# Fitting a nanobody to a DUF3617 domain protein

This site posed a mixed chemical problem. Its strands presented aromatic and aliphatic side chains among charged ones, and its loops placed acids beside hydrophobic residues. A binder had to cover the greasy parts without stranding polar groups away from water.

The target was a DUF3617 domain-containing protein from Paracoccaceae: MRAALILTLALMASGASAQSLYDGTWTYLDASSCRPGSDAVIRVTGSEIRYYESLCRLSNPVPVRDMGATLYDAECAGEGDTWQHRLMLMRTEEGQLLQLTPGRAQLLNACPADSPAEAPGK

The starting nanobody was: QVQLAESGGGLVQPGGSLRLSCSASGGYLLLSDFGWYRQAPGKQRELVASIRGGIRGTTNYADSVKGRFTISRDNVEKRVYLEMNNLKPEDTAVYYCNAYLGTRDYWGQGTQVTVSS

Predicted complex (target, then binder):
């Protein structure tokens, strides 16, 4: 009996997106707050930022020369409302995310890239 | 939906002290940047003191209040305070609590502080 071995070539895509330096899961607090559904956690994915109870779409990127920073237009929605503002993102040397809006600066820490979708044993 | 309520205002003599309190509900208070602003009649609202959210909790003060005012937060009681010492007539204003979360500003209704003989 002939067993035909079909070799399926599974392409492992390199999982890291190089399209945004700011992609990742970030927290206003420490790593213990990096849980699914945490109010402390924001997610940057390409041209979107998901906040607690709101979402911003980023457009019109303007790289800031020699700063590792990018300015955007942000169009946001949440809690039954919409708003717009400028927003700048920058990675610090310590691996943190600096988020700027007019008159405001917030520094966020990186969450582990492979945070489980389910809460693991503690 | 962050909601803010100020208390602790009132009439005080020059050189006196007051402690303003801001109770906050909704959202994560530990995440919010908080500020105290004031507005005197005929003037624009100005930042008095701020405390950043997150791990560091860095504070900042307007030059006119440095050394006299102290901002603090109590994450257990979900309150932000402004300790005002050595009050001057120039400190007379409506004081507003501010929270900044998710790129939105939230404001309280204000509390009157009057420094007068």
């Amino acid at each position: 009996m002939r067993a035909a071995l079909i070799l399926t070539l599974a392409l492992m895509a390199s999982g890291a997106s190089a399209q945004s330096l700011y992609d990742g899961t970030w927290t206003y607090l420490d790593a213990s707050s990096c849980r699914p559904g945490s109010d402390a956690v924001i997610r940057v994915t390409g041209s979107e930022i998901r906040y607690y109870e709101s979402l911003c779409r980023l457009s019109n990127p303007v790289p800031v020369r020699d700063m590792g920073a990018t300015l955007y237009d942000a169009e946001c929605a949440g809690e039954g409302d919409t708003w717009q503002h400028r927003l700048m993102l920058m990675r610090t040397e310590e691996g943190q995310l600096l988020q700027l809006t007019p008159g405001r600066a917030q520094l966020l820490n990186a969450c582990p890239a492979d945070s489980p979708a389910e809460a693991p044993g503690k | 939906q962050v909601q803010l309520a100020e208390s602790g205002g009132g009439l005080v003599q020059p050189g006196g002290s007051l402690r303003l309190s801001c109770s906050a509900s909704g959202g994560y208070l530990l995440l919010s940047d908080f500020g105290w602003y004031r507005q005197a009649p005929g003037k624009q609202r100005e930042l008095v003191a701020s405390i950043r959210g997150g791990i560091r909790g860095t504070t900042n003060y307007a030059d006119s209040v440095k050394g006299r005012f102290t901002i603090s937060r109590d994450n257990v009681e979900k309150r932000v305070y402004l300790e005002m010492n050595n009050l001057k007539p120039e400190d007379t204003a409506v004081y507003y609590c501010n929270a900044y979360l998710g790129t939105r500003d939230y404001w309280g209704q204000g509390t009157q502080v009057t420094v007068s003989s």

Numbering is sequential along each chain, without an antibody scheme. All structures and binding effects were computed, and none was measured. Each trial modified the incumbent, the best design so far.

## Trial 1: L30R and T103L

With L30R and T103L, predicted binding went up, and both were kept. In CDR1, Arg30 formed a salt bridge with target Asp39, where leucine had made no lasting contact. In CDR3, Leu103 stayed against target Tyr51 and His85, traded Thr101 for Leu87 and Gln99, and hydrogen-bonded through its backbone to Trp83 and His85. Both charge pairing and hydrophobic burial may have helped.

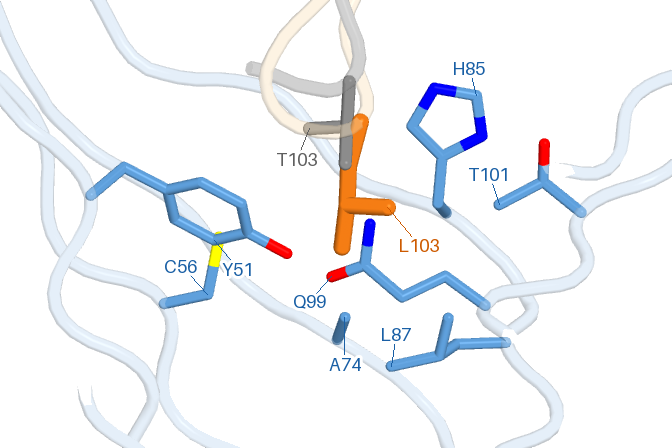
T103L near target Tyr51, His85 and Leu87, with the old side chain gray, the new orange and target residues blue. These views use one predicted model apiece and draw its polar contacts as dashes; the text counts only contacts that most of the models share.

## Trial 2: D33N and G102I

For D33N and G102I, the prediction was sharply weaker binding, with no reliable docking. Binder Asp33 had rested against target Gln106, while Gly102 had skimmed Tyr28, Tyr51, Trp83 and Gln106. Either the lost charge or a beta-branched residue restricting CDR3 could have been responsible.

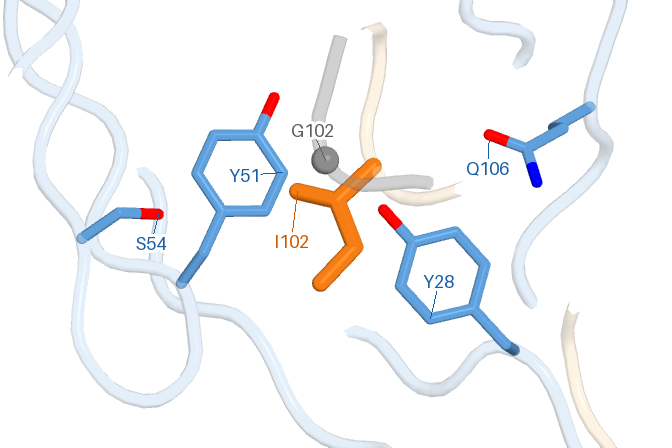
G102I near target Tyr28, Tyr51 and Gln106.

## Trial 3: L31F, N98W and D105S

Together, L31F, N98W and D105S appeared to compromise predicted binding, and placement became uncertain. Binder Leu31 had sat among target Tyr28, Leu29, Asp39 and Ala40. Binder Asn98 and Asp105 had held target Arg104 by a hydrogen bond and a salt bridge, so disturbing both was plausibly costly.

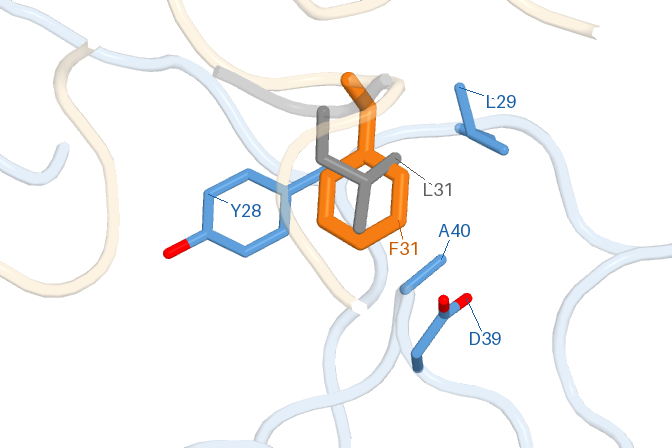
L31F near target Tyr28, Leu29, Asp39 and Ala40.

## Trial 4: Y100L and L103H

Once Y100L and L103H were made, the binder was expected to bind far worse, and no trustworthy complex emerged. Binder Tyr100 had hydrogen-bonded to target Thr101 and lain against Arg104 and Gln106. Leucine lacked its ring and hydroxyl, while His103 brought polarity to a largely hydrophobic patch.

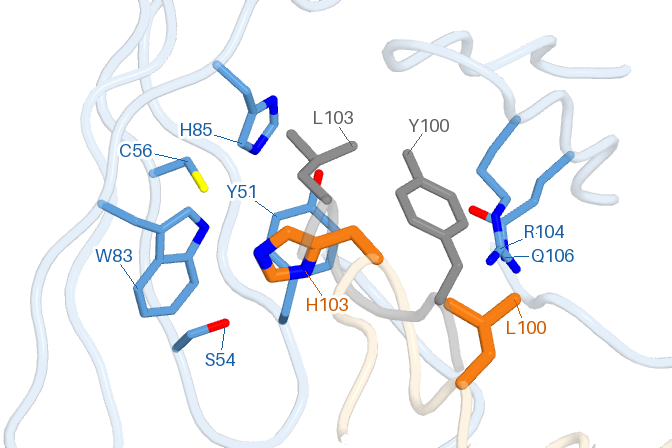
L103H and Y100L near target Trp83, His85 and Arg104.

## Trial 5: Y28N and L31I

The Y28N and L31I variant was predicted to be an improved binder and became the incumbent. Binder Tyr28 had leaned on target Asp39, Tyr52 and Glu53; the smaller Asn28 hydrogen-bonded to Asp39, perhaps suiting that acid better. Ile31 retained target Tyr28, Leu29 and Ala40 but released Asp39.

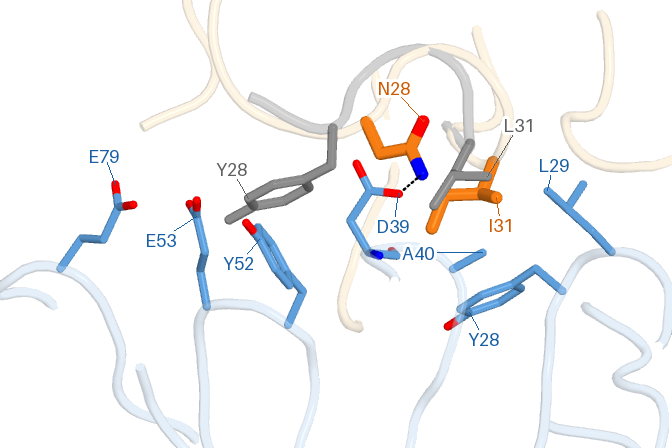
L31I and Y28N near target Tyr28, Leu29 and Asp39.

## Trial 6: L103F and R104P

With L103F and R104P, predicted binding fell steeply, leaving no dependable pose. Binder Arg104 had paired with target Asp81 and lain against Trp83. Proline removed that charge and constrained the backbone beside position 103, where phenylalanine added bulk.

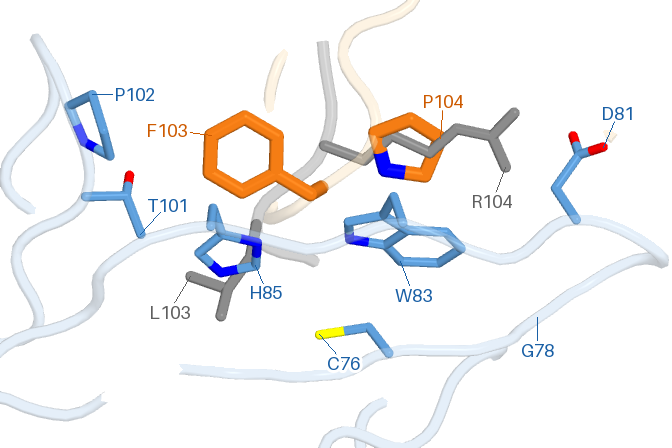
L103F and R104P near target Asp81, Trp83 and His85.

## Trial 7: D33T and G102P

The call for D33T and G102P was much lower predicted binding, without a settled complex. Binder Asp33 had only brushed target Arg104, Ala105 and Gln106, and Gly102 had grazed Tyr51, Ser54 and Trp83. Such light contacts explained little, though proline may have distorted CDR3.

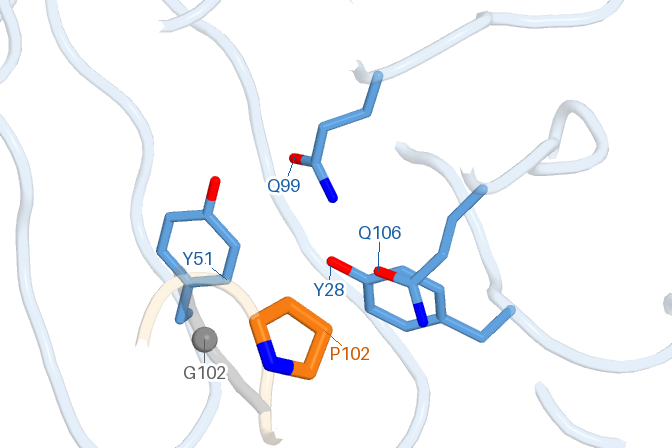
G102P near target Tyr28, Tyr51 and Gln106.

## Trial 8: N28H and R104T

In the calculation, N28H and R104T appeared to damage binding severely, and docking was unreliable. Binder Asn28 had hydrogen-bonded to target Asp39, which histidine might not reproduce. Threonine at binder position 104 could not replace arginine's salt bridge to target Asp81.

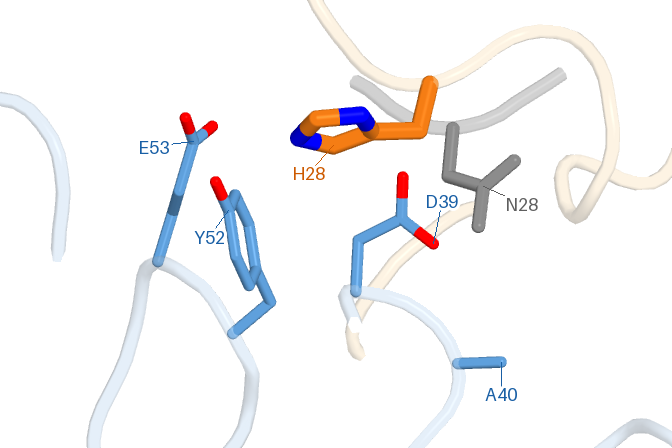
N28H near target Asp39, Tyr52 and Glu53.

## Trial 9: R30L and L103F

Given R30L and L103F, the binder was expected to bind much worse and could not be placed with confidence. Binder Arg30 had by then only grazed target Leu29. Suspicion therefore fell more on Phe103, whose ring may not have fitted leucine's place against target Tyr51 and Leu87.

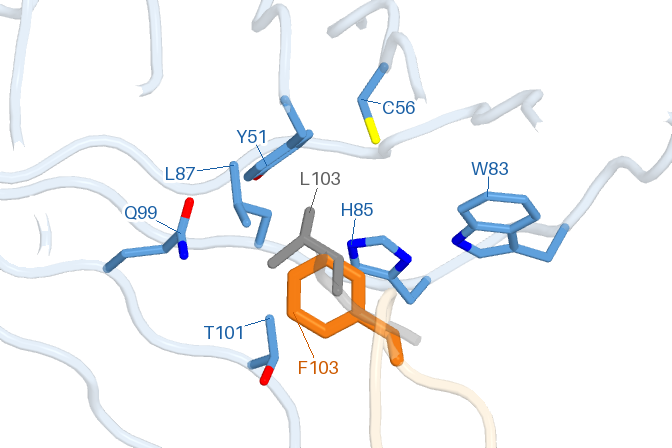
L103F near target Tyr51, His85 and Leu87.

## Trial 10: R52F and G102R

The R52F and G102R variant was predicted to be roughly equivalent and was not kept. In CDR2, Phe52 lost arginine's faint contact with target Ala105. Arg102 reached target Asp39, Tyr51 and Tyr52, hydrogen-bonding to the Asp39 backbone, while binder Ile55 left target Leu29 and Asp30. Gains and losses may have cancelled, but position 102 evidently had room for a long, flexible side chain.

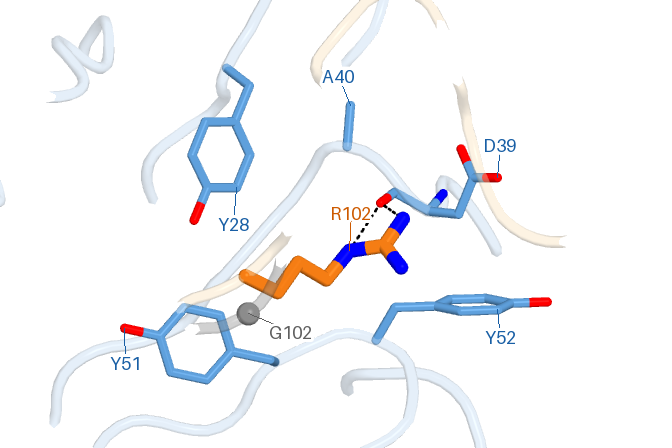
G102R near target Asp39, Tyr51 and Tyr52.

## Trial 11: N28T and L103Y

With N28T and L103Y, predicted binding dropped heavily, and no convincing complex formed. Threonine may have been too short to preserve binder Asn28's hydrogen bond to target Asp39. Tyr103 again put a ring where leucine had fitted, although every such ring had arrived with another replacement.

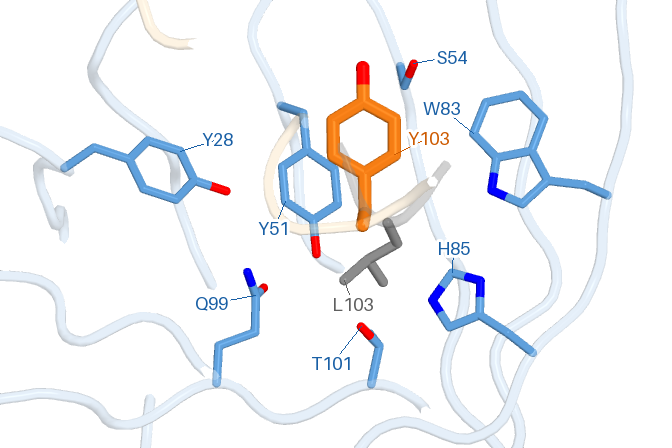
L103Y near target Tyr51, Trp83 and His85.

## Trial 12: I31L and L103T

For the reversions I31L and L103T, the forecast was weaker binding. Leu31 regained target Asp39 but lost Tyr28. Thr103 touched target Tyr51, His85 and Thr101 but gave up Leu87, Gln99 and the hydrogen bond to Trp83. Poorer hydrophobic coverage at either position could have explained the decline.

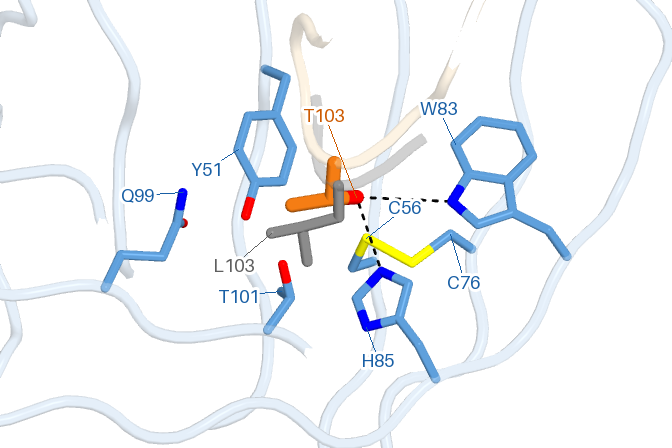
L103T near target Tyr51, His85 and Thr101.

## Trial 13: I55L, R56S and T58S

The CDR2 replacements I55L, R56S and T58S appeared to boost predicted binding and were carried forward. Leu55 lay against target Leu29 and Asp30, just as isoleucine had. Binder positions 56 and 58 made no lasting contact before or after, so the contacts left this gain unexplained.

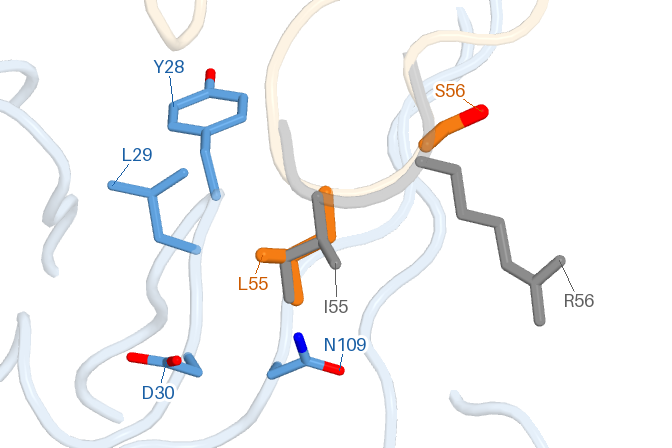
I55L and R56S, with target Tyr28, Leu29 and Asp30.

## Trial 14: L55I and Y100H

With L55I and Y100H in place, the binder was expected to bind worse. Ile55 kept leucine's partners. His100 hydrogen-bonded to target Arg104 but lost tyrosine's contacts with Thr101 and Gln106, suggesting that the smaller ring covered too little.

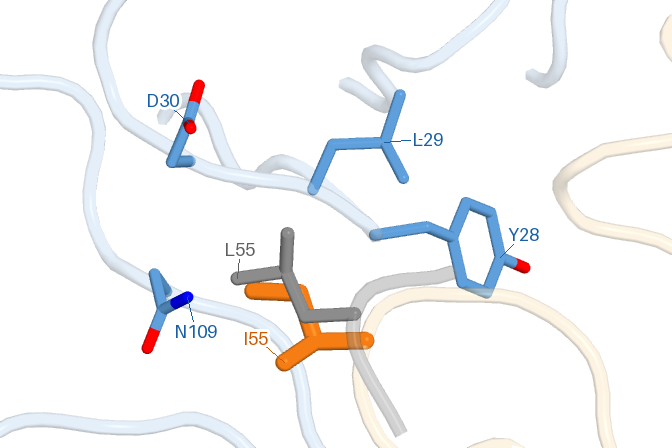
L55I near target Leu29 and Asp30.

## Trial 15: R52A and Y100W

The R52A and Y100W variant was a better binder by prediction and took over as incumbent. Ala52 surrendered arginine's hydrogen bond to the target Ala105 backbone. Trp100 lost tyrosine's hydrogen bond and Gln106 contact but spread across target His85, Thr101 and Arg104. Its broad ring may have outweighed those losses.

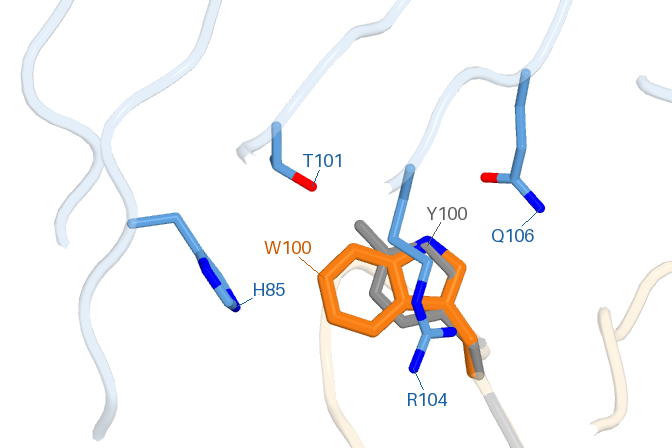
Y100W near target His85, Thr101 and Arg104.

## Trial 16: I31R and Y106N

With I31R and Y106N, predicted binding went down sharply. Arg31 gained a hydrogen bond to the target Asp39 backbone but lost Leu29, placing charge on a partly hydrophobic patch. Asn106 lost tyrosine's light contact with target Glu79. The new hydrogen bond apparently did not compensate.

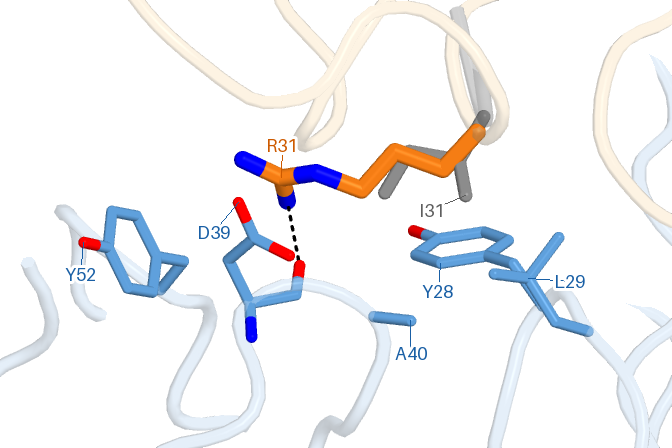
I31R near target Tyr28, Leu29 and Asp39.

## Trial 17: S32M and F34T

The call for S32M and F34T was higher predicted binding, and both were kept. Neither CDR1 position held a steady target contact before or after, but CDR3's contacts shifted. Binder Leu101 met target Tyr28 and Gly102 gained a backbone hydrogen bond to Trp83, while Leu103 lost Gln99 and its bond to His85. The benefit was probably indirect.

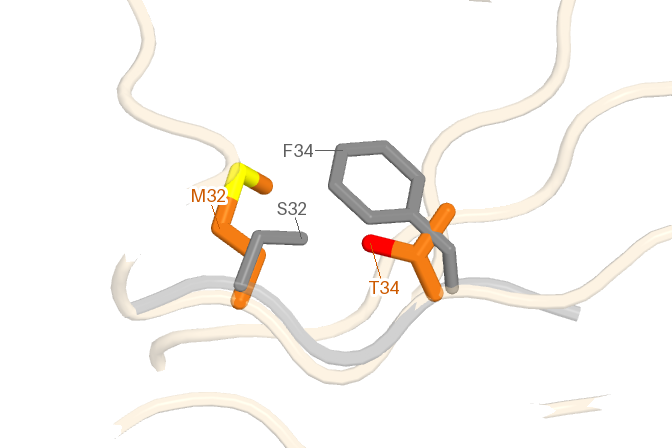
S32M and F34T, with no target residue close enough to draw.

## What this target wants

The best design combined trials 1, 5, 13, 15 and 17, and was predicted to bind far better than the start, with a confidently modelled interface: QVQLAESGGGLVQPGGSLRLSCSASGGNLRIMDTGWYRQAPGKQRELVASIAGGLSGSTNYADSVKGRFTISRDNVEKRVYLEMNNLKPEDTAVYYCNAWLGLRDYWGQGTQVTVSS

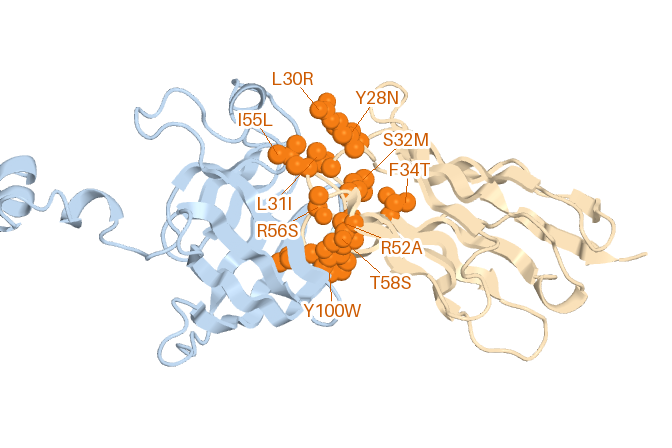
The final complex, with target pale blue, binder pale orange and changed side chains as orange spheres.

Replacements always came in groups, so individual preferences remained inferences. In CDR3, the predictions favored a broad aromatic at 100 over target His85, Thr101 and Arg104, and leucine at 103 against target Tyr51, Cys76 and Leu87. They also favored keeping the polar pairings: binder Arg104 with target Glu79 and Asp81, and binder Asn98 and Asp105 with target Arg104.

Against the target's loops, they favored asparagine at 28 for Asp39 and aliphatic residues at 31 and 55 beside Leu29. Replacements to avoid, by the same predictions, included rings at 103, isoleucine or proline at 102, smaller residues at 100, arginine or phenylalanine at 31, and loss of the binder's charge at 33, 104 or 105.